Reading side-chain swaps in a minibinder against a zinc resistance-associated protein

The surface this binder covers is largely helical, with leucine and methionine side chains set among many glutamines and some charged residues. It belongs to a zinc resistance-associated protein from Alloalcanivorax, and the 71-residue minibinder meets it with two helices. All structures and outcomes here are predicted by a model, and none comes from an experiment.

Target sequence: MTTVKRLSIAMLMALGVSGTALAQQGPGMAQGDQVDQLDQLVSLSADQKKEMRELMQDSEAKINSKRMEAQELQQSLSSQIGPDYDEDKIRDDAEELGELTGDIAAETVLLQARIQENLTEEQRNTLEERARQQREQMRQMQEQMRQQQGQQQ

Starting binder: SAFMDEKEEFKREYHERYLQIRREILREYAGDRERQRRELEELERQYQQMLRVFAQMKHLIEFYDFIRGPQ

Folding the sequences together gives this model.
């Protein structure tokens, strides 16, 4: 078996029945638009796509702002590690960091819930099945590649 | 963190296999530049196609895991 054919065999096993359609999507589209990728999998309506983009954009803006504030508090707390520390400042900064962490968790769960609410039950079932199939395909690819490495002398 | 380590390990191992195959083509067809070129082009096309497939599979799995949440 030629070396090129061995690489090709692993790729064919990984693609499965639907893999050719997935492989034809360019890297730029995969990076730029999660909503379009979801649409290709579960067939979103125009209204669902618009709502999804708004949900993700609004949540990202809120979470990113809070993460920046949390990072500043973490740096402030790190600067207190030393003999000239201020206990009241440590406790106050840690309390504020805890509130930000809670806010980020809430916004994350709300985004997840709103995405699920925007999908129909049929679309949610399709997404679950596709994710399960691809997870299984990835496991098979990893196992096959490790077996081939063990067989190479 | 362990999940990310396994995914990075697969990509690294696949890249190393690609490089090994590339070196073998260069050596095996050193006397036939037209065939060497065709074999290298086919290898590159297959490698890039697999990288796209792997990225899309990983993206879907990560997106579904995200919206589902921690069990």
């Amino acid at each position: 078996m030629t070396t090129v054919k061995r690489l090709s065999i692993a790729m064919l096993m990984a693609l499965g029945v639907s893999g050719t359609a997935l492989a034809q999507q360019g890297p730029g589209m995969a990076q730029g638009d999660q909503v379009d990728q979801l649409d290709q999998l579960v067939s979103l309506s125009a209204d669902q796509k618009k709502e999804m983009r708004e949900l993700m954009q609004d949540s990202e803006a809120k979470i990113n702002s809070k993460r920046m504030e949390a990072q500043e508090l973490q740096q402030s707390l790190s600067s207190q590690i030393g003999p000239d520390y201020d206990e009241d400042k440590i406790r106050d900064d840690a309390e504020e960091l805890g509130e930000l962490t809670g806010d980020i968790a809430a916004e994350t769960v709300l985004l997840q819930a709103r995405i699920q609410e925007n999908l129909t039950e049929e679309q949610r079932n399709t997404l679950e099945e596709r994710a399960r199939q691809q997870r299984e395909q990835m496991r098979q690819m990893q196992e096959q590649m490790r077996q081939q490495q063990g067989q190479q002398q | 963190s362990a999940f990310m380590d396994e995914k990075e390990e697969f990509k690294r191992e696949y890249h190393e296999r690609y490089l090994q195959i590339r070196r073998e083509i260069l050596r095996e067809y050193a006397g036939d530049r037209e065939r060497q070129r065709r074999e290298l082009e086919e290898l590159e096309r297959q490698y890039q196609q697999m990288l796209r497939v792997f990225a899309q599979m990983k993206h879907l799995i990560e997106f579904y895991d995200f919206i589902r949440g921690p069990q």

Every swap is made in the binder, and each variant is compared with the reference, the best design up to that point.

Q: What do Arg52Gln and Leu60Gln do together in the second helix?

A: Predicted affinity falls, and the starting design remains the reference. Position 52 has no lasting target contact with either residue. Leu60 lies against target Leu41, Arg130 and Gln134, whereas Gln60 hydrogen-bonds to target Gln25 and Gln134. Binder His59 also loses its hydrogen bond to target Gln37. The cost cannot be assigned to either swap alone.

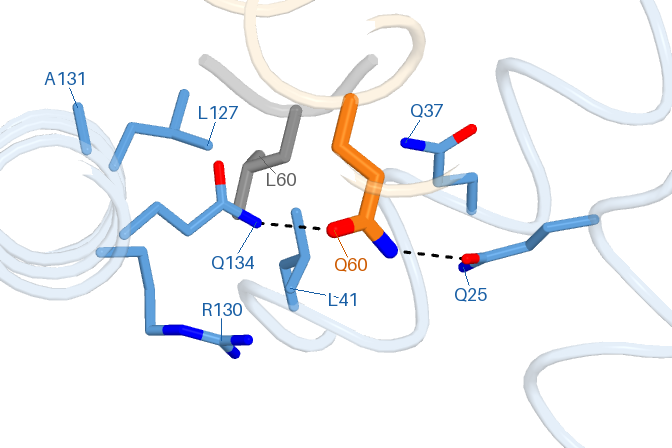
Leu60Gln near target Gln25, Leu41, Arg130 and Gln134, with the old side chain gray, the new one orange and target residues blue. Throughout, dashed lines are the polar contacts of just the one model drawn; the text goes by what most predictions agree on, which may be fewer bonds.

Q: How about Leu43Lys with Gln56Leu, in the same helix?

A: This variant outperforms the reference in silico, and both swaps are carried forward. Leu43 touches target Leu7, while Lys43 has no steady partner. Leu56 keeps the contact with target Leu22 but cannot make the backbone hydrogen bond that Gln56 does. The binder shifts, and its Glu6 and Lys7 gain hydrogen bonds to target Gln142, so the benefit may lie in the new placement.

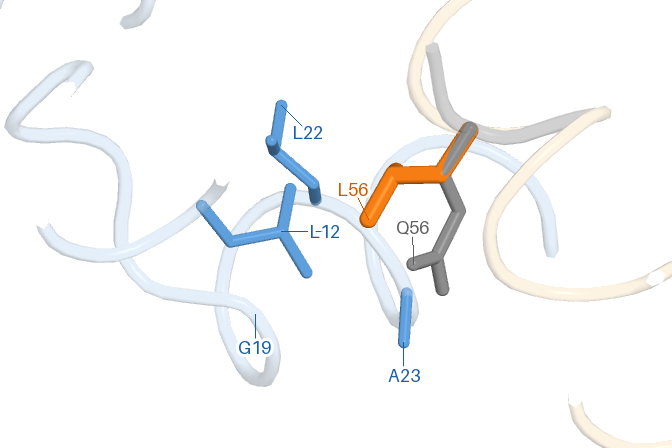
Gln56Leu near target Gly19, Leu22 and Ala23, with the old binder laid onto the new pose.

Q: What happens with Phe10Ala, in the first helix?

A: Predicted affinity drops sharply. The Phe10 ring spans target Gln142, Met145 and Arg146, but alanine reaches only Gln142. Binder Phe54 loses target Met145 too. A broad nonpolar side chain probably covers this patch as a methyl group cannot, so Phe10 stays.

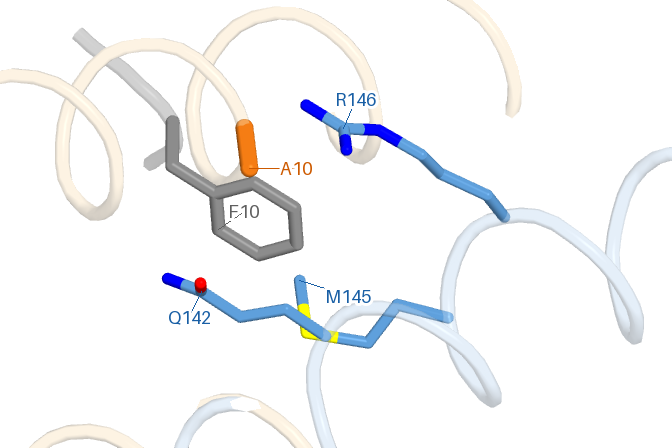
Phe10Ala beside target Gln142, Met145 and Arg146.

Q: How does the aromatic pair Phe3Trp and Tyr64Phe fare?

A: Predicted affinity rises, making this the new reference. Either ring at position 3 rests against target Arg135. Near the other end of the binder, Tyr64 contacts target Leu41, Arg130, Ala131 and Gln134, while Phe64 contacts Gln37, Leu38, Leu41, Leu127 and Gln134. Losing the hydroxyl may let the ring settle among the leucines, though Trp3 could also contribute.

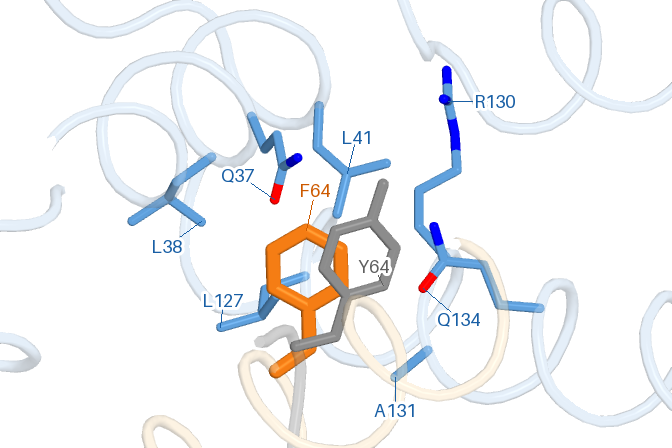
Tyr64Phe among target Gln37, Leu38, Leu41, Leu127 and Gln134.

Q: What if Leu56Gln restores the original residue?

A: Predicted affinity is about the same, and Leu56 is retained. Both side chains lie against target Gln25, which seems to accept a polar or a nonpolar neighbour. This hints that the earlier gain owes more to Lys43 than to Leu56.

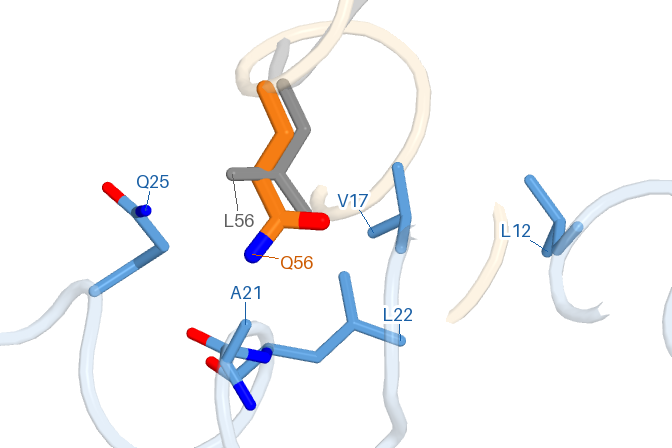
Leu56Gln near target Leu22 and Gln25.

Q: What comes of replacing two arginines, with Arg17Phe and Arg68Leu?

A: The variant scores far below the reference and is dropped. Arg17 hydrogen-bonds to the backbone of target Gln149, whereas Phe17 only leans on target Leu7, Gln149 and Gln152. Leu68 still touches target Leu127 and Glu128, but lacks the charge for the salt bridge that Arg68 makes with Glu128. The pose also moves. The lost polar links are plausible causes, but their shares are unknown.

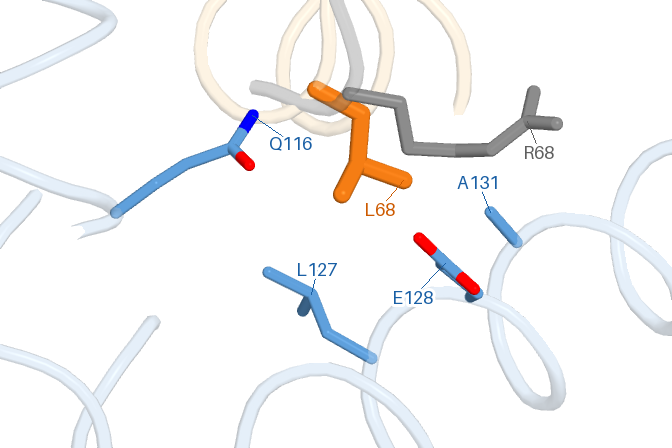
Arg68Leu beside target Leu127, Glu128 and Ala131.

Q: What does the reversal Lys43Leu do?

A: Predicted affinity is much lower, and the model cannot place the binder with confidence. Lys43 makes no steady target contact, so contacts do not explain the loss. An exposed charge may favor this binding arrangement indirectly, and the lysine stays.

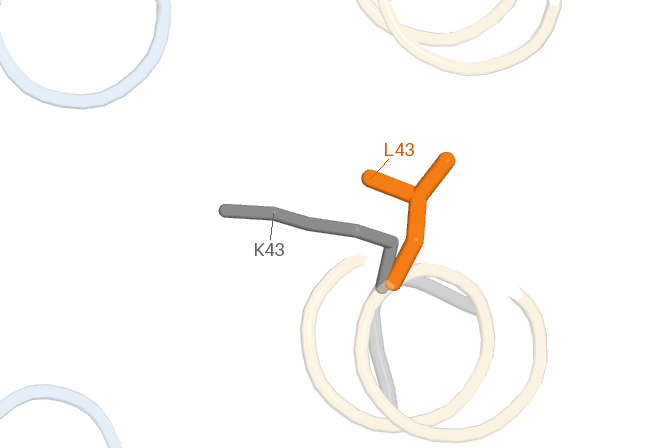
Lys43Leu, with the variant laid onto the earlier pose and no target residue close enough to draw.

Q: How do Tyr14Gln and Ile67Val, one in each helix, compare?

A: Together they underperform the reference in silico and are not kept. Tyr14 lies along target Met145 and Gln149, which Gln14 only grazes. Val67 retains target Ile115, Leu127 and the backbone hydrogen bond to Gln116, but no longer reaches Leu38 as Ile67 does. Both smaller side chains cover less of the target, and either could be responsible.

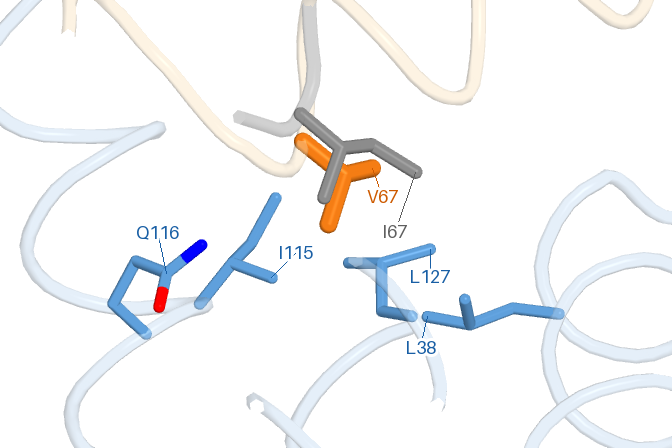
Ile67Val among target Leu38, Ile115, Gln116 and Leu127.

Q: What about Glu13Ser with Met57Tyr?

A: Predicted affinity decreases steeply, leaving no reliable pose and the reference unchanged. Glu13 only brushes target Arg146, while Met57 nestles among target Met11, Leu15, Gln137, Met138 and Met141. A rigid tyrosine may not fit where flexible methionine does, although serine could also weaken the first helix.

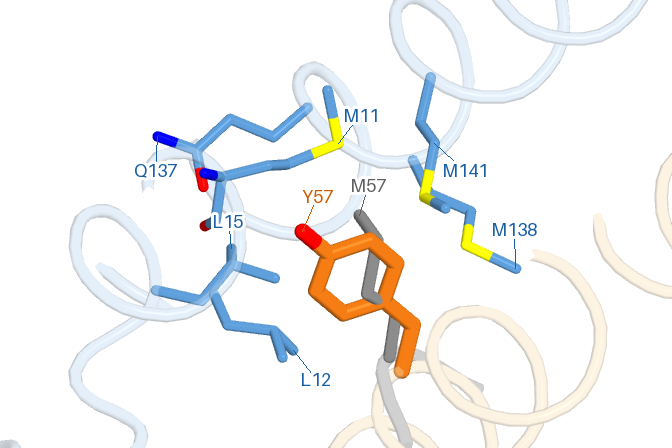
Met57Tyr near target Gln137, Met138 and Met141, with the variant laid onto the earlier pose.

Q: What does Lys7Phe change in the first helix?

A: Predicted affinity holds roughly level, so Lys7 stays. The lysine touches target Met138 and hydrogen-bonds to Gln142, while phenylalanine keeps only Met138. As the binder shifts, its Trp3 picks up target Ala131, Gln134 and Met138, perhaps offsetting the lost hydrogen bond.

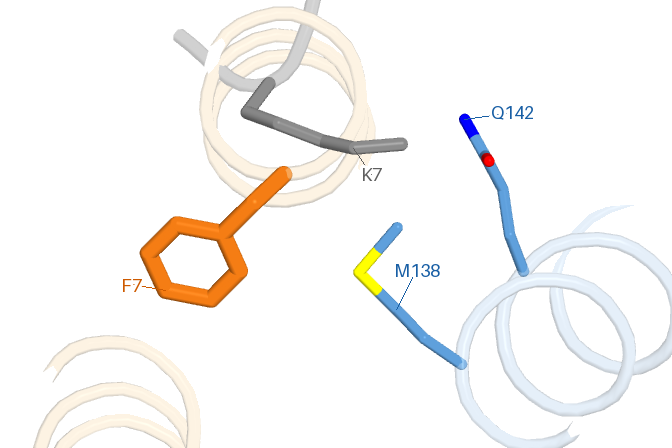
Lys7Phe beside target Met138 and Gln142.

Q: What follows from combining Arg17Leu and Ile67Phe?

A: The pair scores far below the reference and is set aside. In the reference, Arg17 bonds to the backbone of target Gln149, and Ile67 sits among target Leu38, Ile115 and Leu127. The variant has no dependable pose, so its contacts cannot be read or the two effects separated.

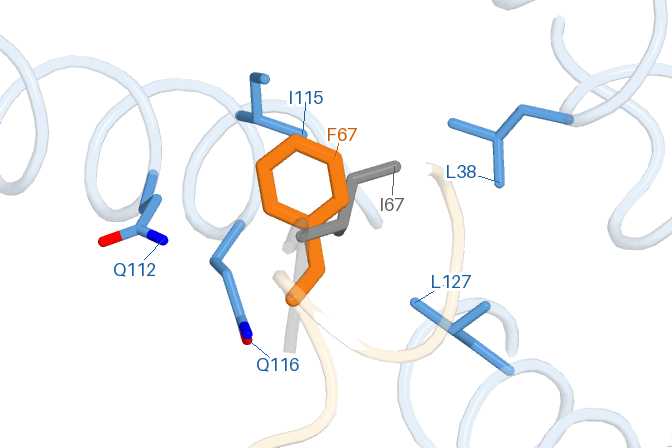
Ile67Phe near target Leu38, Gln112, Ile115 and Leu127, with the variant laid onto the earlier pose.

Q: And Ile67Phe by itself?

A: Predicted affinity again falls a long way, and the placement is again uncertain. This swap is thus enough to produce such a loss. The space between target Leu38, Ile115 and Leu127 probably suits a branched aliphatic side chain and is too tight for a ring. Ile67 stays.

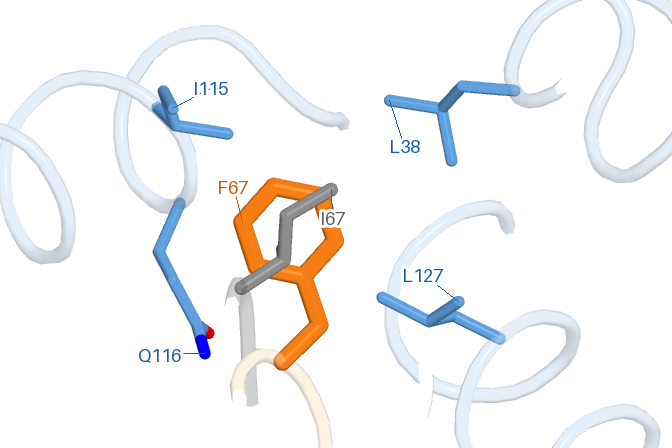
Ile67Phe near target Leu38, Ile115, Gln116 and Leu127, with the variant laid onto the earlier pose.

Q: What happens when Arg17Leu is paired with Asp65Asn?

A: The variant scores about even with the reference, which stands. Leu17 trades the arginine's hydrogen bond for contact with target Leu7, Ala10, Met11, Met145 and Gln149. Neutral Asn65 gives up the salt bridge from Asp65 to target Arg135 and just skims Gln112. Both polar links appear replaceable, but the binder adopts a different pose, so this says little about their value in the reference.

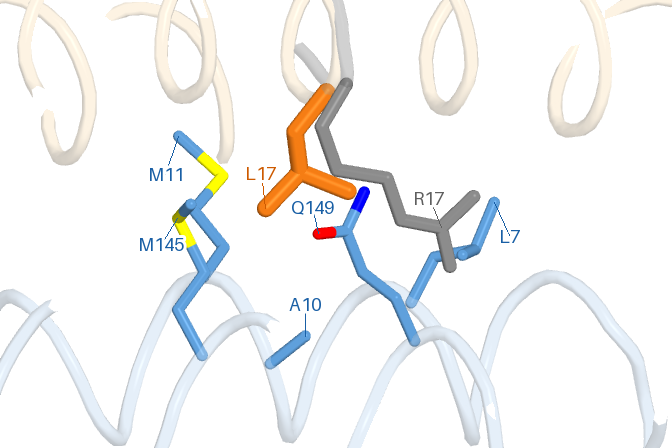
Arg17Leu near target Leu7, Met11, Met145 and Gln149, with the old binder laid onto the new pose.

Q: What is the effect of Val53Ala, in the second helix?

A: Predicted affinity is essentially unchanged, and Val53 is retained. Valine meets target Leu12 and Met141, while alanine makes only glancing contact with Met141. That small nonpolar contact seems to add little.

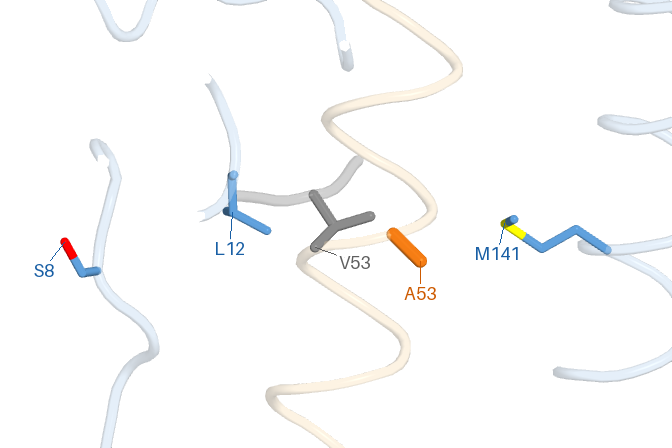
Val53Ala near target Leu12 and Met141.

Q: How does Val53Arg fare alongside Lys7Ala?

A: This variant badly underperforms in silico and is discarded. Arg53 keeps target Met141 but loses Leu12. Ala7 loses target Met138 and the hydrogen bond to Gln142, and in the shifted pose binder Glu6 loses its own bond to Gln142. Each position has tolerated another swap, so the cause may be a long charged residue in nonpolar surroundings at 53, lost bulk at 7, or both.

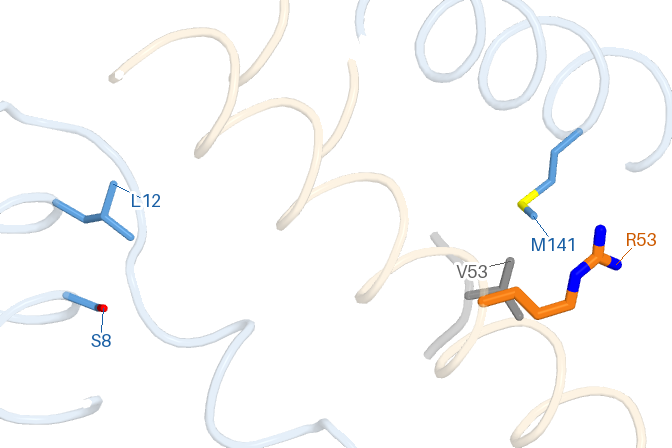
Val53Arg near target Ser8, Leu12 and Met141.

Q: What do Phe10His and Ile67Val do together?

A: Predicted affinity is far lower, with no trustworthy pose, and neither swap is kept. Histidine is smaller and more polar than the phenylalanine covering target Gln142, Met145 and Arg146, and valine shortens the side chain facing target Leu38. The result fits the sensitivity seen with Phe10Ala, but Val67 may share the blame.

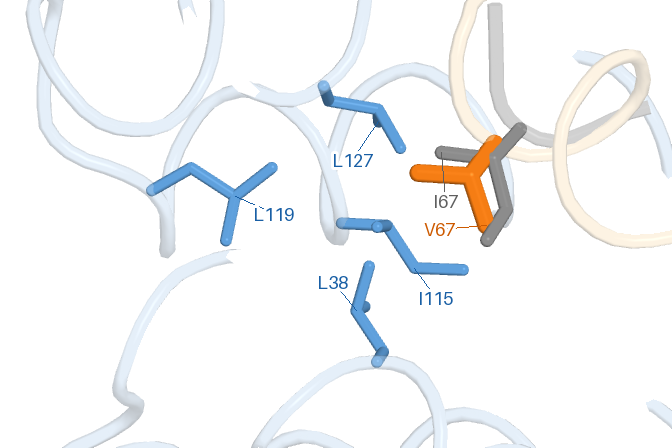
Ile67Val near target Leu38, Ile115 and Leu127, with the variant laid onto the earlier pose.

Q: What does Leu60Gln do on its own?

A: Predicted affinity increases, and the variant becomes the reference. Leu60 now touches only target Gln37. Gln60 keeps that contact and adds a hydrogen bond to target Gln134, so an amide plausibly suits this spot between glutamines. The same swap is part of the first variant, where predicted affinity falls. There it comes with Arg52Gln and displaces a leucine that touches target Leu41, and either difference could matter.

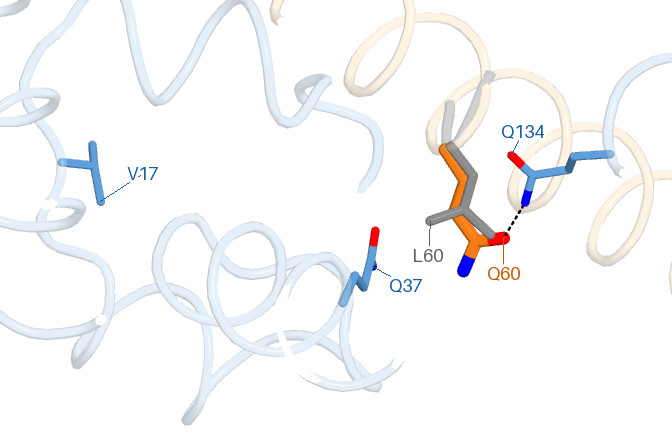
Leu60Gln near target Val17, Gln37 and Gln134.

That variant is the best design overall. It carries Phe3Trp, Leu43Lys, Gln56Leu, Leu60Gln and Tyr64Phe, has a confidently modelled interface, and scores far above the start.

Final binder: SAWMDEKEEFKREYHERYLQIRREILREYAGDRERQRRELEEKERQYQQMLRVFALMKHQIEFFDFIRGPQ

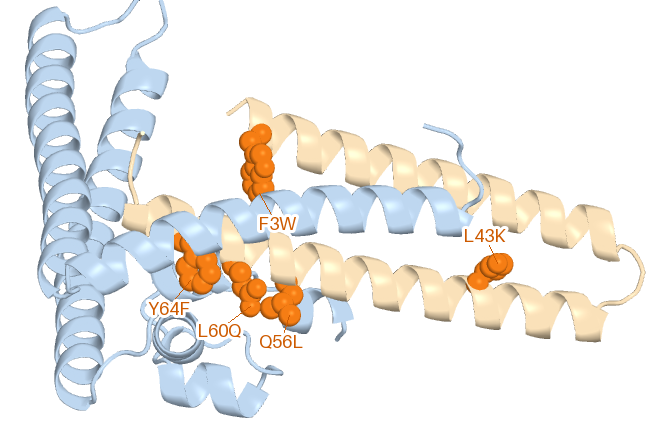
The whole final complex, with the target pale blue, the binder pale orange and side chains that differ from the start as orange spheres.

The predictions favor nonpolar coverage of two target patches. On the stretch from target Met138 to Gln149, that means a large hydrophobic ring at binder position 10, accompanied in the best design by Tyr14, Phe54 and flexible Met57. Around target Leu38, Leu41, Ile115 and Leu127, it means isoleucine at binder position 67 and probably phenylalanine at 64.

Polar residues complete the preferred design: binder Gln60 bonds to target Gln134, binder Arg68 pairs with target Glu128, though its worth is not isolated, and binder Lys43 is favored over leucine without a steady contact. Binder positions 7, 53 and 56 each accept at least one alternative. The clearest things to avoid in the binder are alanine at 10, leucine at 43 and phenylalanine at 67. Histidine at 10, arginine at 53, tyrosine at 57 and valine at 67 also look unfavorable in the predictions, though only on the evidence of paired swaps.